Single and paired side-chain swaps in a helical minibinder against NusG

The face of NusG considered here poses a mixed chemical problem. Greasy and aromatic side chains (V42, M45, F57, M58, Y61, L86, L95 and L106) lie among charged ones, with acids at E40, E99 and E109 and a lysine at K50. A binder must bury the first group without leaving the second unanswered. The target, the bacterial transcription termination/antitermination protein NusG, associates with RNA polymerase and influences elongation and termination. The binder was a 67-residue minibinder whose two long helices both lay against this face. Each mutant was compared with its parent, the best design up to that point. Poses and effects alike were computed, each effect resting on how a structure prediction model judged the interface; nothing was measured.

Target sequence, NusG: MTNWFVLHIRSGQEKKVKRYLENLQAKLPDQVKRVLLPTEQVTEMSEGEKKIKSQYFMPGYMILELEDNEEILHEIQTIPGILGFLGDGKNPAPLSEEEVKNILSLVEERKEKPLLQYEFARGDQVEIRDGPFANFSGLVEEVNSEKEKIKVSVSIFGRSTLVELDVWQVEKV

Starting binder sequence: PSREERIRLRREDIARLDRNAAKTLARNEEALRRDPSEEIRRIGERYLRHYELGRRILVKDLRRILS

Backbone model:
Amino acid sequence: MTNWFVLHIRSGQEKKVKRYLENLQAKLPDQVKRVLLPTEQVTEMSEGEKKIKSQYFMPGYMILELEDNEEILHEIQTIPGILGFLGDGKNPAPLSEEEVKNILSLVEERKEKPLLQYEFARGDQVEIRDGPFANFSGLVEEVNSEKEKIKVSVSIFGRSTLVELDVWQVEKV
Amino acid sequence: PSREERIRLRREDIARLDRNAAKTLARNEEALRRDPSEEIRRIGERYLRHYELGRRILVKDLRRILS
Repeated sequence: MTNWFVLHIRSGQEKKVKRYLENLQAKLPDQVKRVLLPTEQVTEMSEGEKKIKSQYFMPGYMILELEDNEEILHEIQTIPGILGFLGDGKNPAPLSEEEVKNILSLVEERKEKPLLQYEFARGDQVEIRDGPFANFSGLVEEVNSEKEKIKVSVSIFGRSTLVELDVWQVEKV
Repeated sequence: PSREERIRLRREDIARLDRNAAKTLARNEEALRRDPSEEIRRIGERYLRHYELGRRILVKDLRRILS
């Protein structure tokens, strides 16, 4: 039996906590079912040019589907960077069925009908903005719009290396 | 964090959420004026729905702490 909870995270620690929770999920998949850092696409105007990026719509908060037991709830609260679960001070308060339905509906709607068509094509030059290849430039080799993935050929030490990235990790040059 | 600290943090986070939403929606409106496309409109509408949901969750929790 699982419930959905909201986790309050120290500002700026969202990625670190998400990574820790995803590692925990891999070790205890029956106890940590889902780890969501809710994002949504937004429009940004930069230097007179329209850009589309992903943005956390609840910065500082994550949404988790967990087995409803005290041991996993307590263990999660010990992770550095976590301020606690939303709740009444003693017990985390799970989200209502309606709240869960609304969150999942929005997440599934985005996957099924992406609001944005990324305008990447094979041969486009891009700069990687995040991850281990941040600040590298490369050429788009393949675009999977449904999964929002992009394969980019990056030159490293004179050799082309093909890396798969999320579309929001790259930017057209 | 103490009850008083949780109240302070939740209020600050709600205010921050409101400020971020105001900026994000204003940018979307400007983009829509320059390119009145259905996709830009849907981005703004979906973001607004997420903002309203997130705000309701935080306000509900603040009321719970205060009660």

The first mutant carried I43Y, in the second helix of the binder. Computed binding stayed about level, and the parent was kept. I43 had packed on target V42; Y43 kept that contact and added a hydrogen bond to target Q55. Elsewhere, binder R27 gained a salt bridge with target E44, while T24, N28 and A31 of the binder each lost a contact with V42 or T43. The new polar contacts were probably offset by those losses.

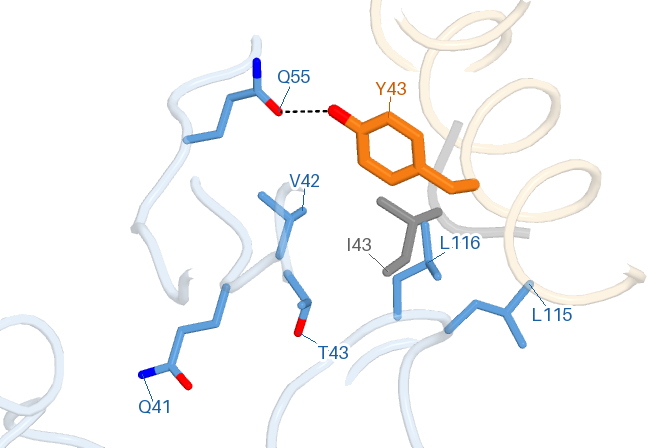
Close-up of I43Y, with the old side chain in gray, the new one in orange and target residues including V42, T43 and Q55 in blue. Throughout, dashed lines are the polar contacts of just the one model drawn; the description keeps to bonds found in a majority of the models.

The next mutant paired R10I, in the first helix, with I65Y, near the end of the second. The pair brought a predicted loss, and neither swap was kept. R10 had hydrogen-bonded to H8 and Y61 of the target, whereas I10 made only slight contact with Y61. Residue 65 lay at the margin near target G87 in either form. Isoleucine cannot hydrogen-bond through its side chain, which may account for the loss, although the pairing leaves the share of each swap open.

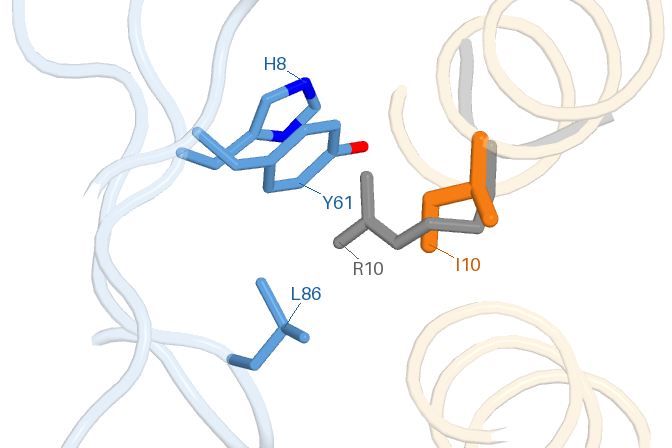
Close-up of R10I, with target residues H8, Y61 and L86.

I40Y changed a residue near the start of the binder's second helix. The prediction hardly moved, and the parent stayed in place. I40 had packed on target K50; Y40 held no lasting contact with the target, and binder A31 lost its packing on T43. Since both contacts went at no visible cost, they probably contributed little to the parent's predicted binding.

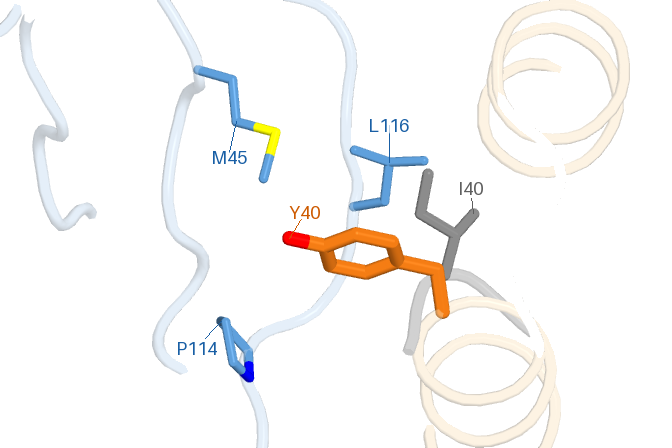
Close-up of I40Y, with the old binder laid onto the new pose and target residues M45, P114 and L116 drawn.

Another double mutant joined N28H, in the first helix, to L58E, in the second. It suffered a large predicted loss, and the model no longer placed the binder with confidence. In the parent, N28 hydrogen-bonded to target T43, and L58 packed on target M58 and Y61. A negatively charged glutamate is poorly matched to a pocket lined by methionine and tyrosine, so L58E is a plausible cause, but N28H was never separated from it.

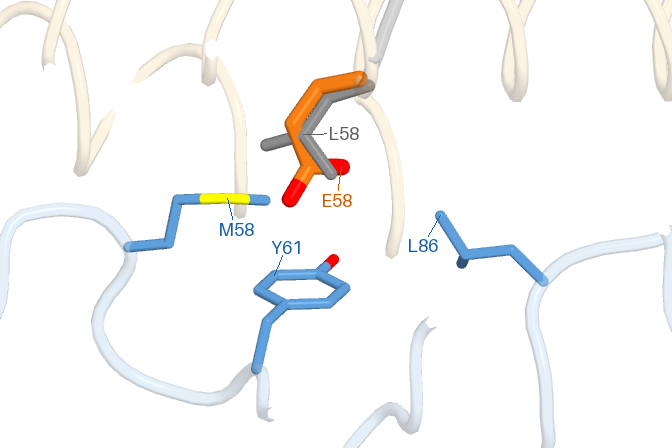
Close-up of L58E, with the variant laid onto the earlier design's pose and target residues M58, Y61 and L86 drawn.

I57K placed a lysine one position earlier in the same helix. Computed binding went down sharply, with no trustworthy pose, and the swap was dropped. I57 had packed on target L95 in a largely greasy part of the site. A likely reason is the cost of burying a positive charge there; target E99 lies in the same region, but its acid evidently did not rescue the lysine in the model.

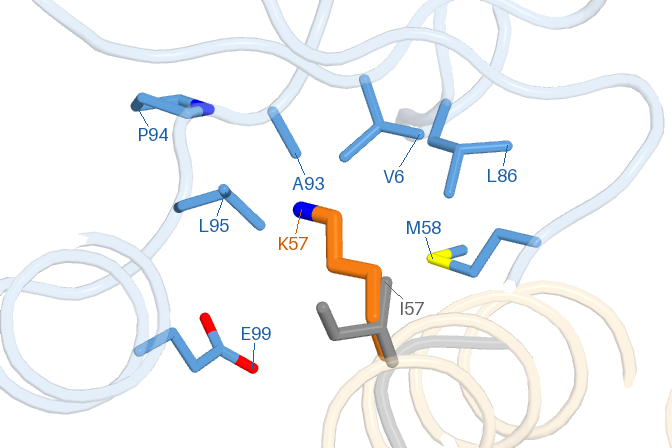
Close-up of I57K, with the variant laid onto the earlier design's pose and target residues including M58, L86, L95 and E99 drawn.

At the same position, I57S exchanged the isoleucine for a small, uncharged residue. The predicted loss was again large, the pose again uncertain, and the parent unchanged. Serine carries no charge, so charge alone cannot explain the sensitivity of this position. It is, however, smaller and more polar than isoleucine, and the packing on target L95 was probably what the site missed.

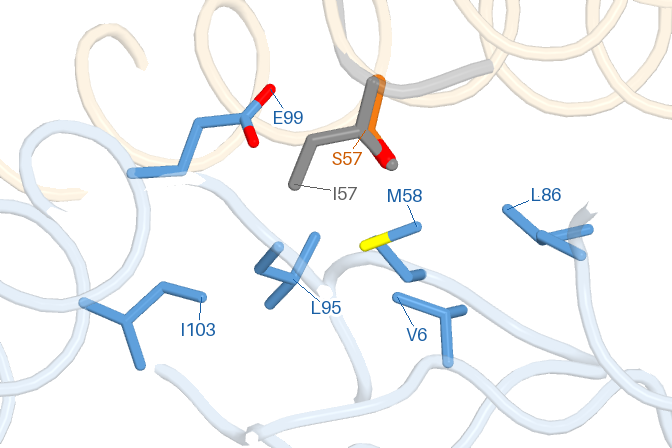
Close-up of I57S, with the variant laid onto the earlier design's pose and target residues including M58, L86, L95 and E99 drawn.

K60F replaced a lysine further along the second helix with phenylalanine. This mutant also showed a large predicted loss, and its pose could not be relied upon. In the parent, K60 formed a salt bridge with target E99. Phenylalanine has no charge with which to answer that acid, which is the simplest reading of the result. The parent kept its lysine.

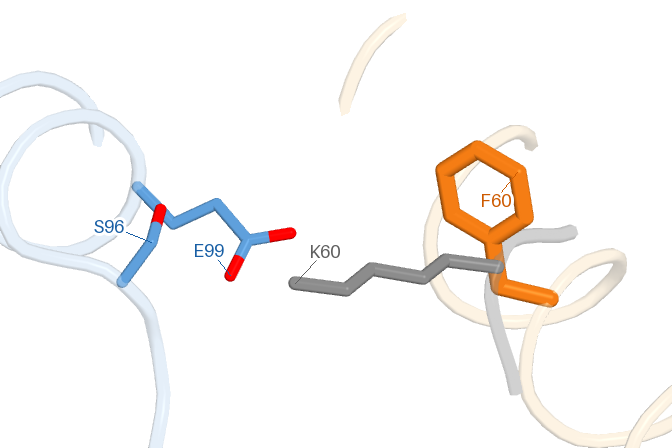
Close-up of K60F, with target residues S96 and E99.

R10A tested position 10 in the first helix by itself. There was a predicted loss, and the arginine was retained. The hydrogen bonds from R10 to target H8 and Y61 disappeared, and A10 had no steady contact of its own. Binder R6 gained a hydrogen bond to the backbone of target G87, and binder Y47 packed on E40, yet these did not compensate. Alanine is short and nonpolar, so the loss probably reflects the missing arginine contacts.

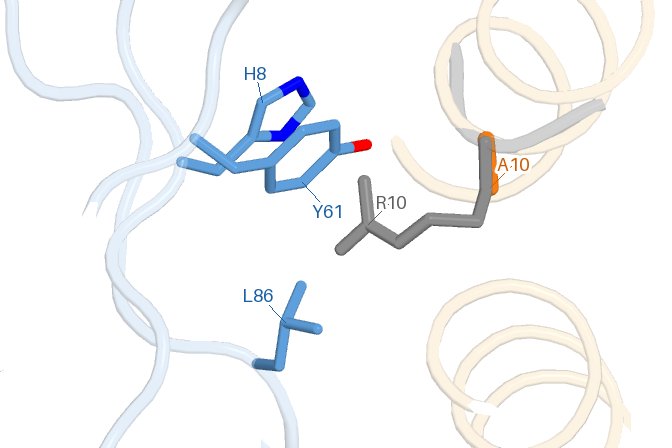
Close-up of R10A, with target residues H8, Y61 and L86.

R10H kept a polar, nitrogen-bearing side chain at the same place. Computed binding still went down, and the parent stood. H10 only grazed target Y61 and L86, and the hydrogen bonds to H8 and Y61 were gone. Binder L9 and R64 also lost their packing on H8 and A93, while I40 and I57 picked up contacts with T43 and E99. Histidine is shorter than arginine, so polarity without reach was perhaps not enough.

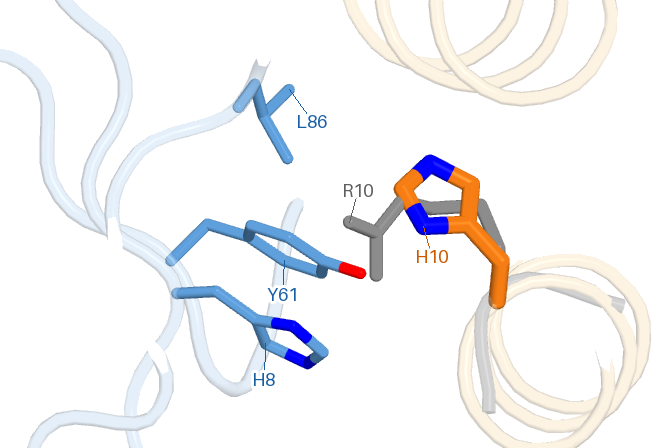
Close-up of R10H, with target residues H8, Y61 and L86.

H50Y lay midway along the second helix. It gave a predicted gain, and the mutant became the new parent, with tyrosine at position 50. H50 had hydrogen-bonded to target E40 and packed on E40, F57 and L106. Y50 kept all three packing contacts but hydrogen-bonded to the backbone of L106 instead, and binder Y47 now packed on E40. Tyrosine can both pack and hydrogen-bond, which suits a spot where greasy and acidic residues meet. Histidine can do the same, however, so the contacts do not fully explain the gain.

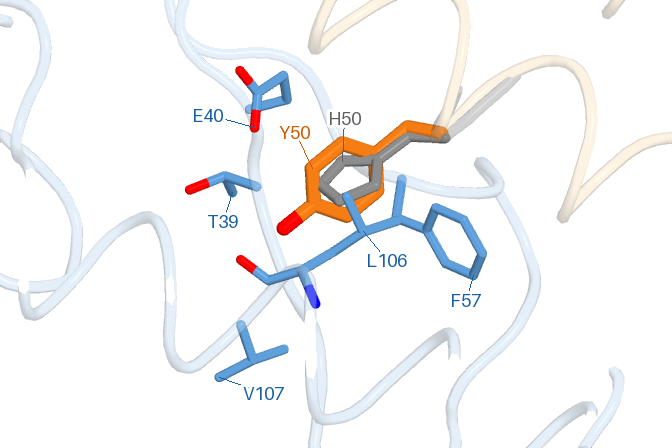
Close-up of H50Y, with target residues T39, E40, F57, L106 and V107.

On this parent, I57V/L58K altered two neighbouring residues of the second helix. The outcome was a large predicted loss without a dependable pose, and both swaps were discarded. I57 had packed on M58 and L95 of the target, and L58 on M58 and Y61. Lysine brings a charge into greasy surroundings and is the likelier culprit, but valine is also smaller than isoleucine, and the two effects cannot be divided here.

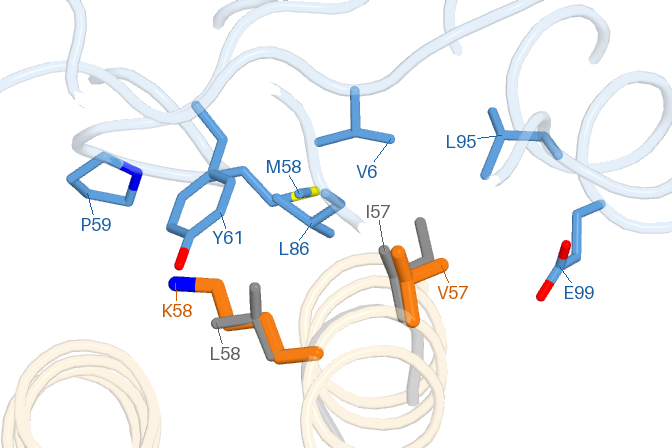
Close-up of I57V/L58K, with target residues including M58, Y61, L86, L95 and E99.

A31Q/L58V combined a swap in the first helix with one in the second. Computed binding again went down by a wide margin, and the parent was unchanged. Q31 still packed on target M45, as A31 had. V58 kept its contact with target Y61 but lost the one with M58. Valine is smaller than leucine and may have filled the pocket less well, although a part played by glutamine cannot be excluded.

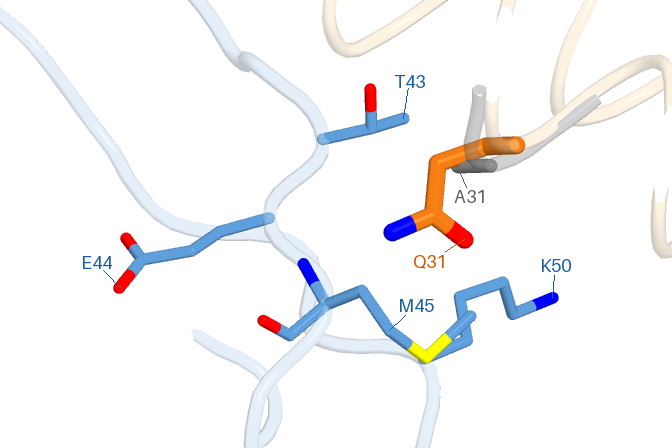
Close-up of A31Q, with target residues T43, E44, M45 and K50.

With A31T, position 31 was changed alone. The prediction stayed about where it was, so alanine was kept. T31 packed on T43, M45 and K50 of the target, where A31 had touched only M45. These extra contacts earned nothing visible, and nothing in the modelled interface explains why. The position at least tolerated a slightly larger side chain, though this does not settle how glutamine would behave there.

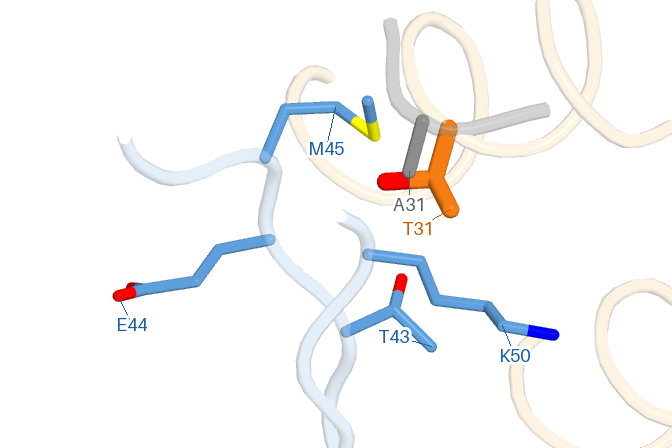
Close-up of A31T, with target residues T43, E44, M45 and K50.

D35E lengthened an acid in the loop joining the two helices. Computed binding was essentially unchanged, and aspartate stayed. In this parent D35 made only marginal contact with target K50, and E35 made no steady contact at all. The charge was the same in both, and so little contact was at stake that a flat result is unsurprising.

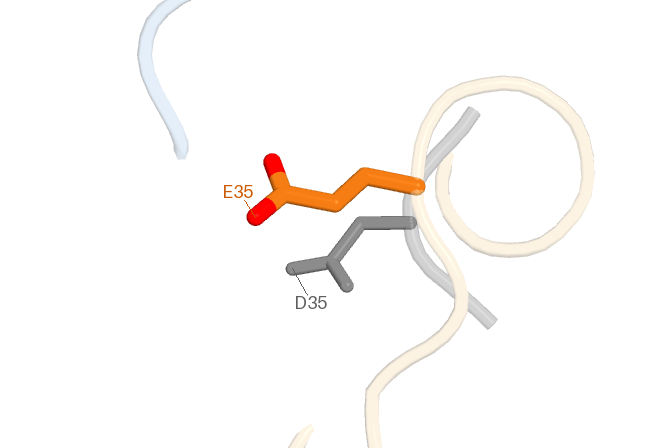
Close-up of D35E, with the old binder laid onto the new pose and no target residue close enough to be drawn.

L17R put an arginine in the middle of the first helix. It produced a predicted gain, and R17 joined Y50 in the new parent. L17 had scarcely met target F57, whereas R17 hydrogen-bonded to the backbone of F57. Binder P1 also packed on L83, while D13 lost its hydrogen bond to H8. A long polar side chain that reaches an available backbone group probably served this spot better than a leucine with little to pack against.

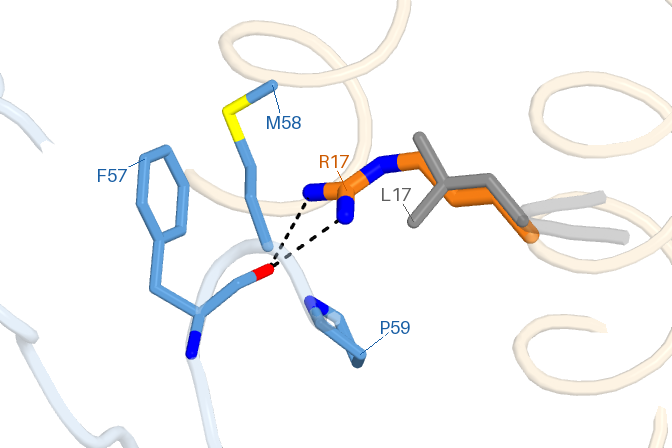
Close-up of L17R, with target residues F57, M58 and P59.

R34S shortened a residue at the end of the first helix. The mutant was predicted to bind about as well as its parent, and the swap was not adopted. R34 had packed on target M45; S34 made no steady contact, while binder I40 gained packing on I52. The arginine's contact with M45 was therefore probably of small value.

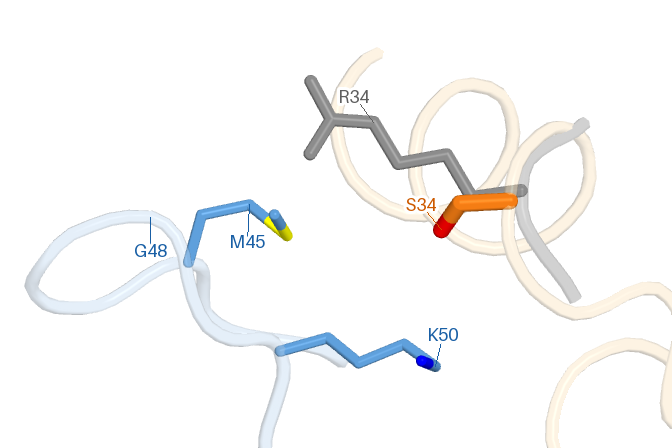
Close-up of R34S, with target residues M45, G48 and K50.

R34S/Y50H repeated that swap and returned position 50 to histidine. Together they gave a predicted gain, and both entered the new parent alongside R17. S34 again made no steady contact. Y50 had packed on target F57 and L106 and hydrogen-bonded to E109; H50 kept that packing, added E40 to it, and hydrogen-bonded to both E40 and E109. Because R34S alone had been neutral on the same parent, the gain seems to depend on Y50H, by itself or in combination. Histidine can carry a positive charge, which may help between two acids. Tyrosine had nevertheless been favored over histidine before R17 was present, so the preference appears to vary with the background.

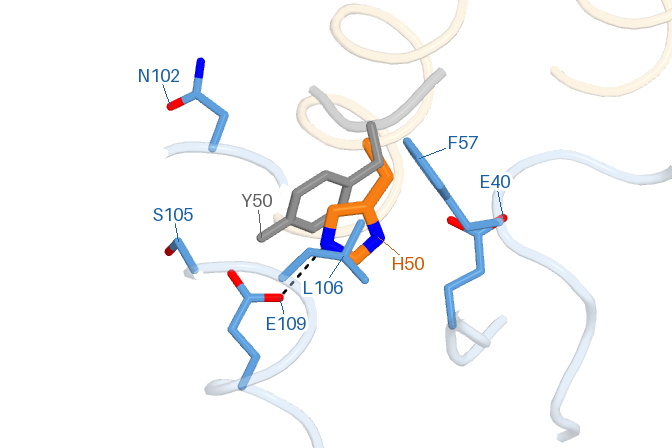
Close-up of Y50H, with target residues E40, F57, L106 and E109 among those drawn.

R10Y placed a large aromatic residue at position 10. The predicted loss was large, and arginine remained. R10 had hydrogen-bonded to target H8 and packed on L86. Y10 packed on H8, Y61 and L86, but the hydrogen bond was lost, as were contacts made by binder I40, I57 and R64 with K50, E99 and A93. Aromatic packing evidently did not replace what the arginine supplied, and the bulk of the ring may have disturbed its surroundings.

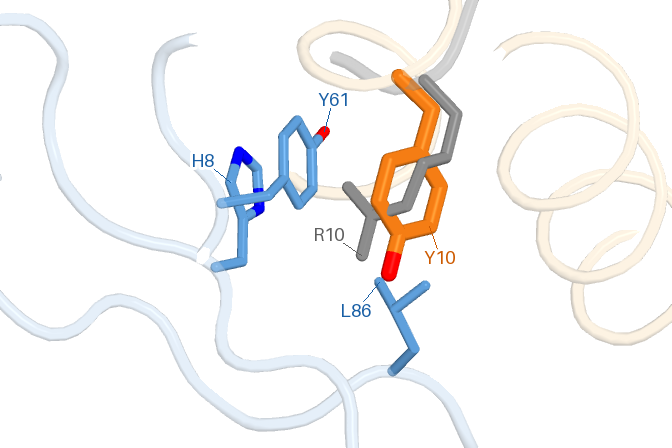
Close-up of R10Y, with target residues H8, Y61 and L86.

The best design overall was thus the R34S/Y50H mutant. It differed from the starting binder only by L17R and R34S, since position 50 had gone from histidine to tyrosine and back. Its computed binding was far better than that of the start, and its predicted interface was confident.

Final binder sequence: PSREERIRLRREDIARRDRNAAKTLARNEEALRSDPSEEIRRIGERYLRHYELGRRILVKDLRRILS

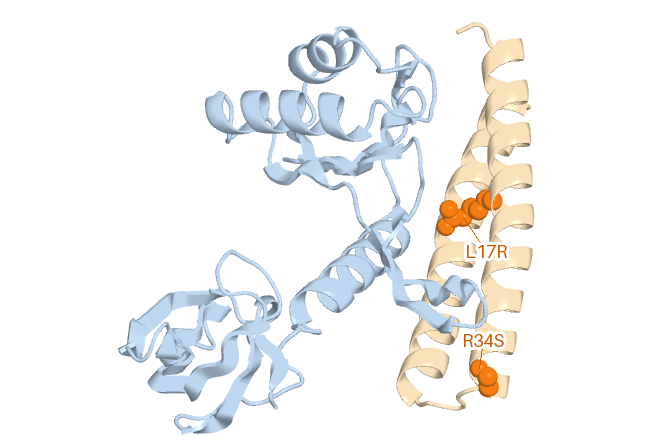
The whole final complex, with the target in pale blue, the binder in pale orange and the side chains that differ from the start shown as orange spheres.

Taken together, the predictions favor a binder that meets each part of this face in kind. The second helix carried the most sensitive positions. Position 57 called for a greasy side chain of isoleucine's size against target M58 and L95: lysine and serine each brought a large predicted loss, and valine was seen only beside L58K. Position 58 seemed to need leucine against M58 and Y61, since glutamate, lysine and valine all appeared in mutants that fell sharply, though always with a second swap. At position 60, a positive charge facing E99 was favored over phenylalanine, the only alternative tried.

In the first helix, position 10 favored arginine near H8, Y61 and L86. Alanine and histidine were predicted to be worse, tyrosine far worse, and isoleucine worse in a pair. Position 17 favored an arginine able to reach the backbone of F57. In the second helix, position 50 suited a side chain that packs on F57 and L106 while hydrogen-bonding nearby, with the choice between histidine and tyrosine depending on the rest of the binder. Other positions were more forgiving: I43Y, I40Y, A31T, D35E and R34S each left the prediction about level. What the predictions advise against is charge or lost bulk in the greasy pocket around M58 and L95, removal of the lysine that answers E99, and the assumption that more packing can stand in for a lost polar contact.